# Reading a nanobody interface on ribosomal protein bL17

How does a binder cover a surface where oily rings sit among charged and polar groups? Hiding a ring from water is usually favorable, but burying a polar group costs energy unless it finds a new partner. A patch of helices and a loop on bL17, a protein of the bacterial large ribosomal subunit, poses this problem.

Target sequence: MRHKNGYRKLGRTSSHRAALLKNLTIAIVKNGKIETTLEKAKELRSYVEKLITRARKGDFNAHKFVFAALQDKEATNMLVNEVAPKFATKNGGYTRIIKTRTRRGDAAEMAYIELINE

Starting nanobody: EVQLLESGGGEVQPGGSLRLSCAASGFTFSNYNFSWYRQAPGKQREWVSTIARSGSTLYAESVKGRFTISRDNAKNTLYLQMSSLRAEDTAVYYCAKVVYFFGGESIEDDSYWGQGTLVTVKP

Folding the sequences together gives this model.
């Protein structure tokens, strides 16, 4: 189904999307990669890379910004202190999406999204 | 394992200067924020200064303009240059590895405190 501009859907969609992106980002930070639908992986790329871009500045407010988004202390510390410094001189390109398969039940295109380490 | 080793303390006259060092090992020094704390006899440990990974600095009001925090990432060393020292600066000085957290509060890892270095400013 195509996205619809509904008044109730906008509110619930924004809250649901924020929670989904938060949880998937926490998983990427802790595990390095996750498998999800291709559509979610593309949306997640923008979200994760925005956090990394802010965190790599390394100023006093980096933890505050990332924690406001993730609300997970361990993931915030890992992203700010371990993940983001690896990309100190890069603007974007911190993640990679690799298409994997078509899921049988609903024919969804699946993909890995992963942090680039090398 | 994480280690923080302070040095450079000693006796000094009022108005004098000292430079404290904190040698770090066991972790990627350049990734983290660091703080200096001090503890005078019979008093609670108090925050002195913090330096962020970016190089940004913060100072307690009591030391602004007299103390300078700095870092040398190539040597894994944190510094505190103290000048215009006063009797109330007498304390044991500690460095700490610091994680900045929500609301502007810093979160120190308590397992990473060293023995400290004593600074005595003569009356």
């Amino acid at each position: 189904m195509r996205h619809k501009n509904g008044y109730r859907k906008l509110g619930r969609t924004s809250s649901h999307r924020a929670a989904l992106l938060k949880n998937l980002t926490i998983a990427i930070v802790k595990n390095g990669k996750i498998e999800t639908t291709l559509e979610k992986a593309k949306e997640l790329r923008s979200y994760v890379e925005k956090l990394i871009t802010r965190a790599r500045k390394g100023d006093f407010n980096a933890h505050k910004f990332v924690f406001a988004a993730l609300q997970d202390k361990e993931a915030t510390n890992m992203l700010v202190n371990e993940v983001a410094p690896k990309f100190a001189t890069k603007n974007g390109g911190y993640t990679r999406i690799i298409k994997t398969r078509t899921r049988r039940g609903d024919a969804a295109e699946m993909a890995y999204i992963e942090l680039i380490n090398e | 394992e994480v280690q923080l080793l302070e040095s450079g303390g000693g006796e000094v006259q009022p108005g004098g200067s000292l430079r404290l060092s904190c040698a770090a090992s066991g972790f990627t020094f350049s990734n983290y924020n660091f703080s200096w704390y001090r503890q005078a006899p019979g008093k609670q440990r108090e925050w002195v200064s913090t330096i962020a990974r970016s190089g940004s600095t913060l100072y307690a009001e009591s030391v602004k303009g007299r103390f300078t925090i700095s870092r040398d990432n190539a040597k894994n060393t944190l510094y505190l240059q103290m000048s215009s020292l006063r009797a109330e600066d007498t304390a044991v000085y500690y460095c700490a590895k610091v994680v900045y957290f929500f609301g502007g509060e810093s979160i120190e890892d308590d397992s990473y405190w060293g023995q400290g270095t004593l600074v005595t400013v003569k009356p």

All structures and outcomes here come from computation, with no affinity measured. Each variant makes one substitution in the template, the best design so far, and is ranked against it. Numbering runs sequentially along each chain, without an antibody scheme.

## Threonine 57 to methionine

What does a longer side chain do here in CDR2, the nanobody's second binding loop?

Result: The variant ranks about the same. Methionine, like threonine, only grazes the target's Phe60, so Thr57 stays.

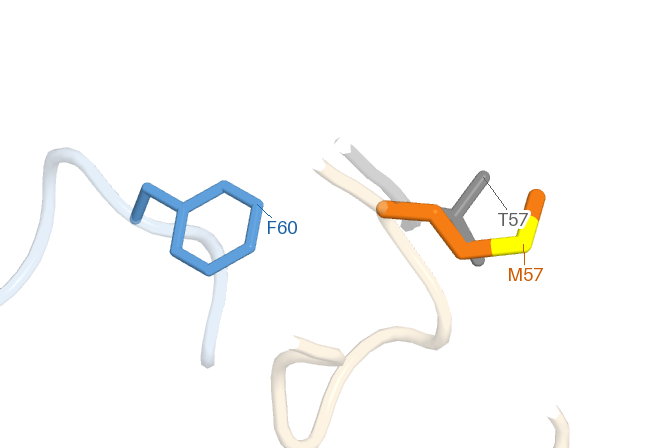
Threonine 57 (gray) to methionine (orange), with the target's Phe60 (blue). The close-ups each come from a single predicted structure, whose polar contacts are dashed; the text goes by what most predictions agree on, which may be fewer bonds.

## Threonine 57 to valine

What if a methyl replaces threonine's hydroxyl?

Result: The ranking is essentially unchanged. Valine also just brushes the target's Phe60. A hydrogen bond appears between binder Tyr32 and target Glu82 without evident benefit, and the template stands.

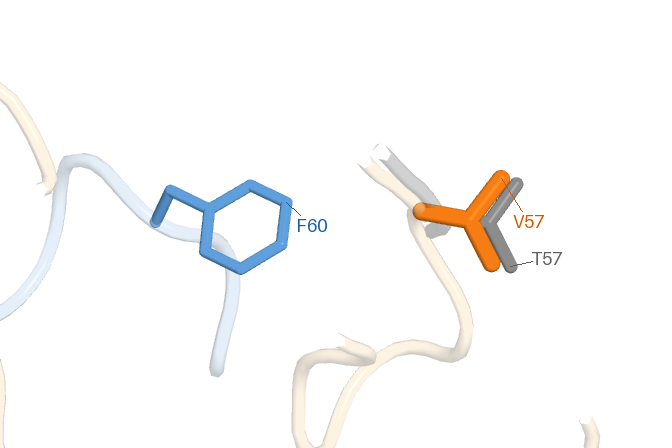
Threonine 57 to valine, with the target's Phe60.

## Alanine 52 to asparagine

How does an amide fare at this CDR2 position?

Result: It ranks far worse. Alanine rests against the target's Asp59 and Phe60, whereas the variant cannot be placed reliably. Limited room is a plausible cause, and Ala52 stays.

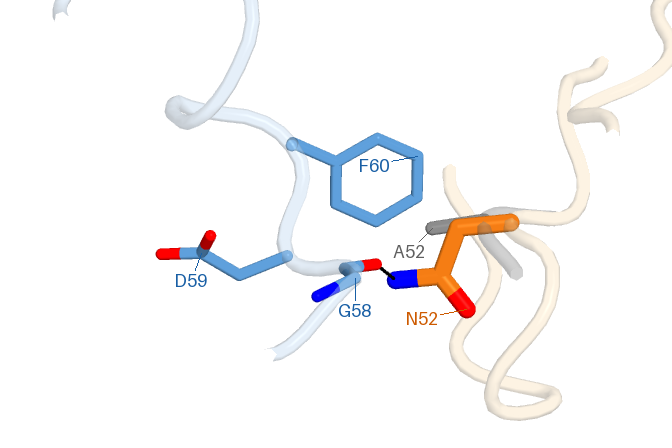
Alanine 52 to asparagine, with the target's Gly58, Asp59 and Phe60.

## Serine 54 to lysine

Does a long, positive side chain suit this part of CDR2?

Result: Lysine ranks far worse and is dropped. Serine lies against the target's Gly58, their backbones sharing a hydrogen bond. The variant has no dependable model, but lysine's bulk or charge may disturb this close approach.

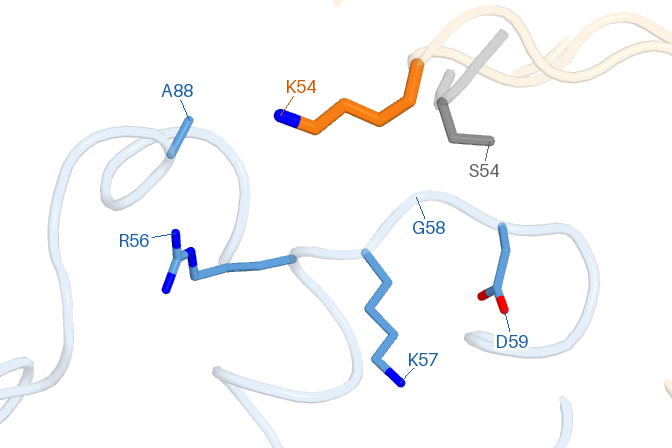
Serine 54 to lysine, with the target's Arg56, Lys57, Gly58 and Asp59.

## Tyrosine 32 to serine

What happens when this CDR1 residue keeps a hydroxyl but has no ring?

Result: The design ranks far worse. Tyrosine leans on the target's Asn81, and with serine the nanobody's placement becomes uncertain. Serine may be too short to supply that contact, so Tyr32 remains.

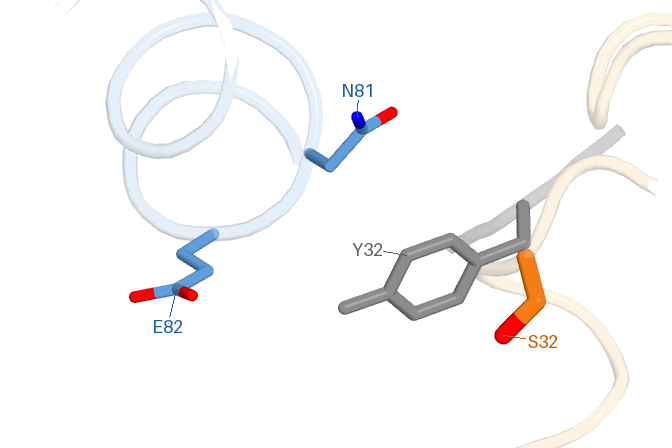
Tyrosine 32 to serine, with the target's Asn81 and Glu82.

## Phenylalanine 101 to alanine

What follows from trimming this CDR3 side chain to a methyl?

Result: Alanine ranks worse, and Phe101 stays. The ring only skims the target's His63, and the variant has no trustworthy placement, so contacts do not explain the drop. The ring might support the shape of CDR3.

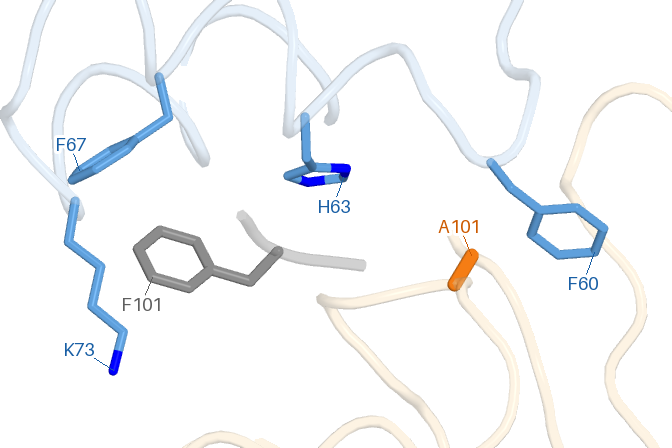
Phenylalanine 101 to alanine, overlaid on the template's pose, with the target's Phe60, His63, Phe67 and Lys73.

## Asparagine 33 to phenylalanine

How does a ring compare with an amide here in CDR1?

Result: Phenylalanine ranks better and enters the template. Asparagine scarcely reaches the target's Gly58 and Phe60, while the ring settles against both, plus Asp59 and His63. It probably fills space that the amide leaves open.

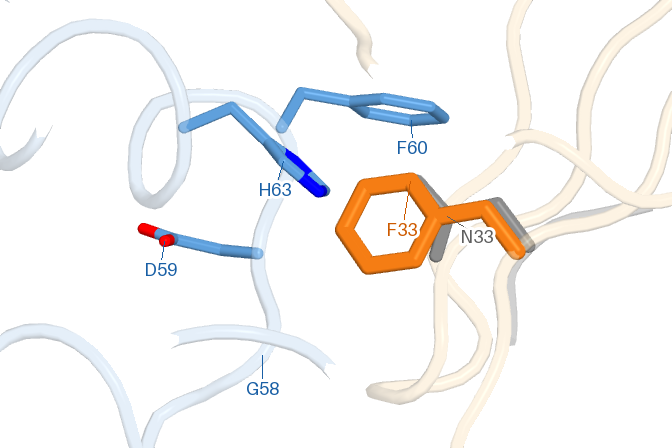
Asparagine 33 to phenylalanine, with the target's Gly58, Asp59, Phe60 and His63.

## Leucine 58 to phenylalanine

Does an aromatic side chain suit this CDR2 position?

Result: This variant ranks far worse and is set aside. Both side chains contact the target's Phe60, leaving the difference unexplained. A broad, rigid ring may fit less easily here.

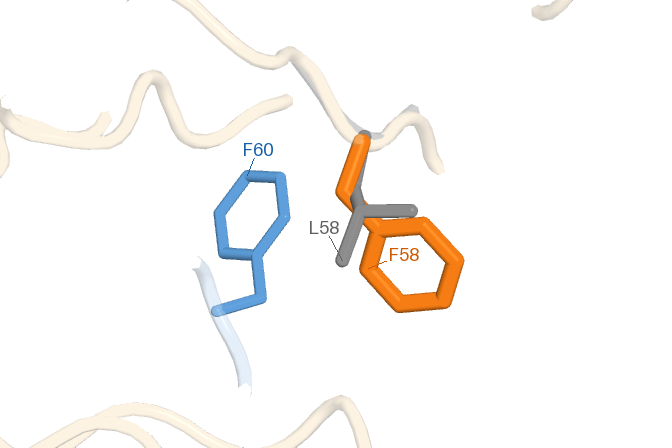
Leucine 58 to phenylalanine, with the target's Phe60.

## Asparagine 31 to isoleucine

What does a branched hydrocarbon do at this spot in CDR1?

Result: It ranks far worse, so Asn31 stays. Isoleucine preserves contact with the target's Pro85 but loses asparagine's hydrogen bond to the backbone of target Asn81, the likely cost. Elsewhere, binder Ser54 meets target Asp59, and binder Tyr100 leaves target Phe67.

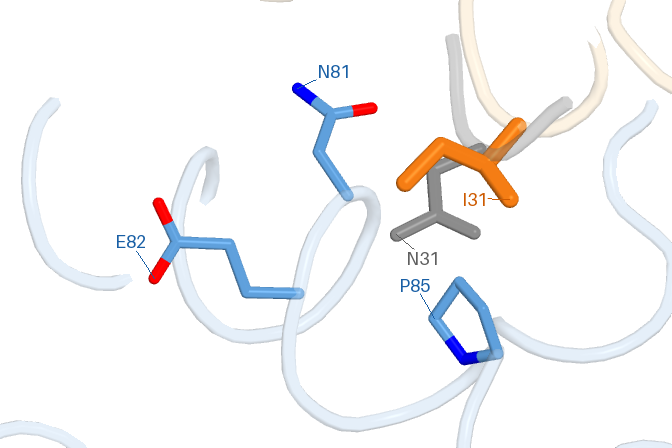
Asparagine 31 to isoleucine, with the target's Asn81, Glu82 and Pro85.

## Tyrosine 100 to tryptophan

How does a larger ring system fare in CDR3?

Result: The two rank about level, and the template is unchanged. Tyrosine touches the target's His63, Phe67, Lys73 and Thr76. Tryptophan trades His63 for Asn77, which binder Val99 stops touching, so contact seems merely redistributed.

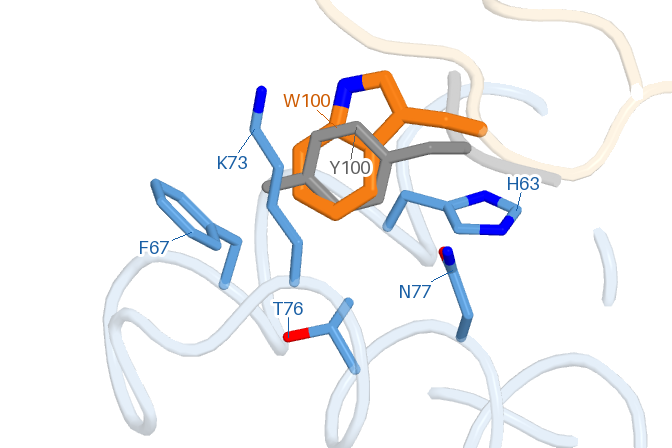
Tyrosine 100 to tryptophan, with the target's His63, Phe67, Lys73, Thr76 and Asn77.

## Leucine 58 to lysine

What about a flexible, charged side chain at this CDR2 position?

Result: Lysine ranks better and is carried forward. Like leucine, it lies against the target's Phe60, so the contacts offer no clear reason. Its slender chain may fit along the ring while its charged tip stays in water.

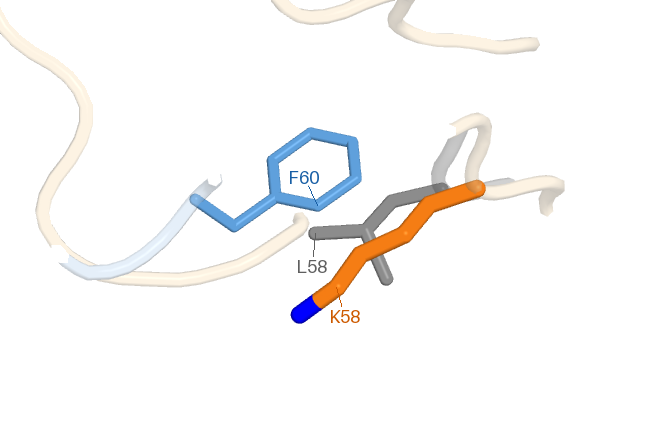
Leucine 58 to lysine, with the target's Phe60.

## Tyrosine 100 to phenylalanine

Does the hydroxyl on this CDR3 ring matter?

Result: Without it the design ranks better and becomes the template. In the model carrying binder Lys58, tyrosine touches the target's Lys73 and Asn77 and hydrogen-bonds to the Lys73 backbone. Phenylalanine gives up that bond, keeps both neighbors and adds the target's His63, Phe67 and Thr76, although binder Phe102 leaves Phe67. With no hydroxyl to satisfy, the ring may seat more freely.

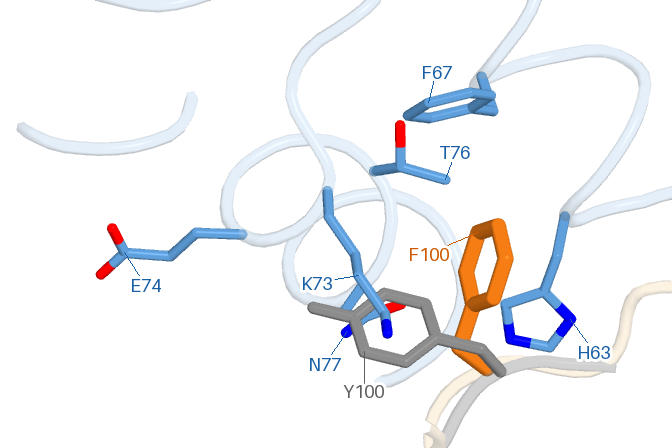
Tyrosine 100 to phenylalanine, with the target's His63, Phe67, Lys73, Thr76 and Asn77.

## Alanine 52 to phenylalanine

What comes of adding a ring to this CDR2 side chain?

Result: The variant ranks far worse, and Ala52 is kept. Phenylalanine still meets the target's Asp59 and Phe60, but binder Phe33 loses target Gly58 and Asp59, and binder Asn31 loses its bond to target Asn81. New contacts from binder Tyr32, Ser54 and Phe102 apparently cannot compensate. The bulk probably pushes the interface out of register.

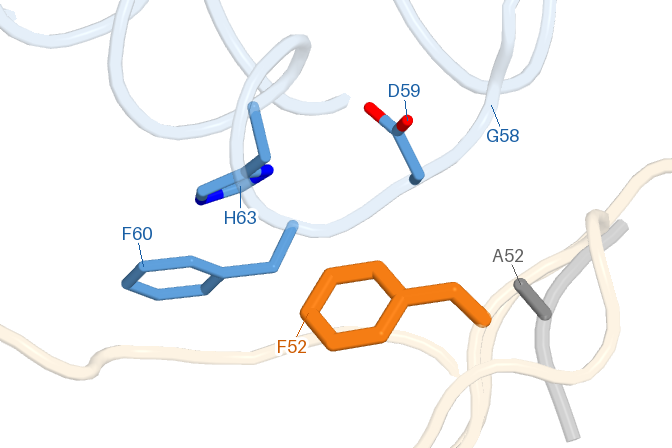
Alanine 52 to phenylalanine, with the target's Gly58, Asp59, Phe60 and His63.

## Serine 56 to asparagine

Does a larger polar residue change things here in CDR2?

Result: The ranking hardly moves, so Ser56 remains. Either residue rests on the target's Phe60, and an added hydrogen bond from binder Ser54 to the backbone of target Gly58 brings no clear gain.

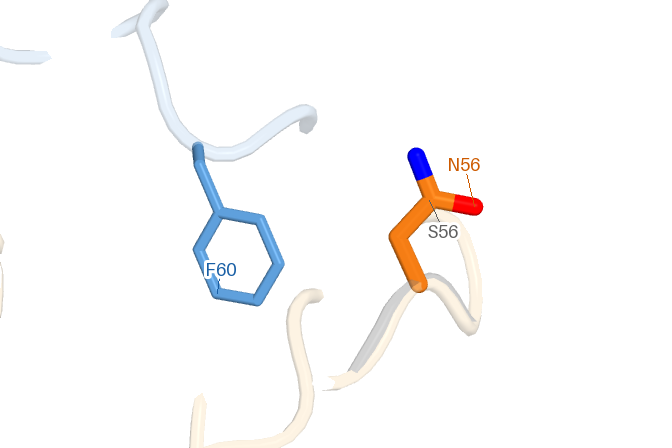
Serine 56 to asparagine, with the target's Phe60.

## Tyrosine 32 to histidine

How does a smaller, more polar ring fare in CDR1?

Result: Histidine ranks far worse and is not kept. It still touches the target's Asn81, but binder Val99 loses a backbone hydrogen bond to target His63, and binder Phe100 leaves target Asn77. Binder Ser54 gains a bond to target Gly58. Together with the serine variant, this suggests that tyrosine's full size helps position CDR3.

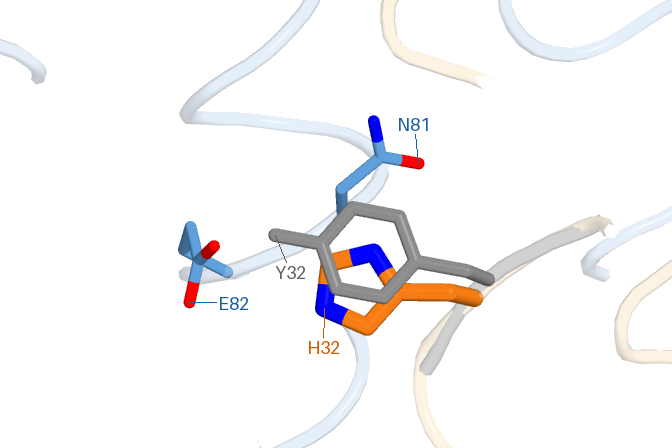
Tyrosine 32 to histidine, with the target's Asn81 and Glu82.

## The final design

The best design combines asparagine 33 to phenylalanine, leucine 58 to lysine and tyrosine 100 to phenylalanine. It ranks far better than the start, and its interface is predicted with confidence.

Final sequence: EVQLLESGGGEVQPGGSLRLSCAASGFTFSNYFFSWYRQAPGKQREWVSTIARSGSTKYAESVKGRFTISRDNAKNTLYLQMSSLRAEDTAVYYCAKVVFFFGGESIEDDSYWGQGTLVTVKP

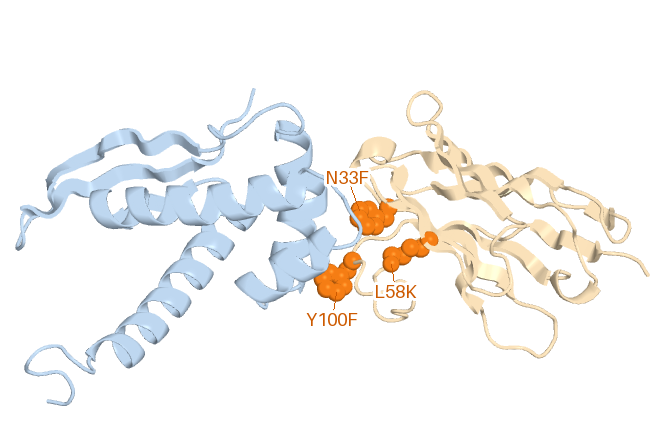
The final complex, with the target pale blue, the binder pale orange and side chains that differ from the start as orange spheres.

## What bL17 wants from a binder

The predictions favor surrounding the target's loop at Phe60 with an aromatic ring at binder position 33, a small alanine at 52 and a flexible lysine at 58, joined by Thr50, Ser56 and Phe101. Against the target's helices, they favor phenylalanine at binder position 100 and tyrosine at 32. Hydrogen bonds from binder Asn31, Arg53 and Ser54 to the target's backbone, and from the backbone of binder Val99, supply the polar side of the modelled interface.

Binder positions 56 and 57 tolerate the substitutions tried. The predictions argue against enlarging Ala52, placing lysine at 54 or phenylalanine at 58, shrinking Tyr32 or Phe101, and trading the amide of Asn31 for a hydrocarbon.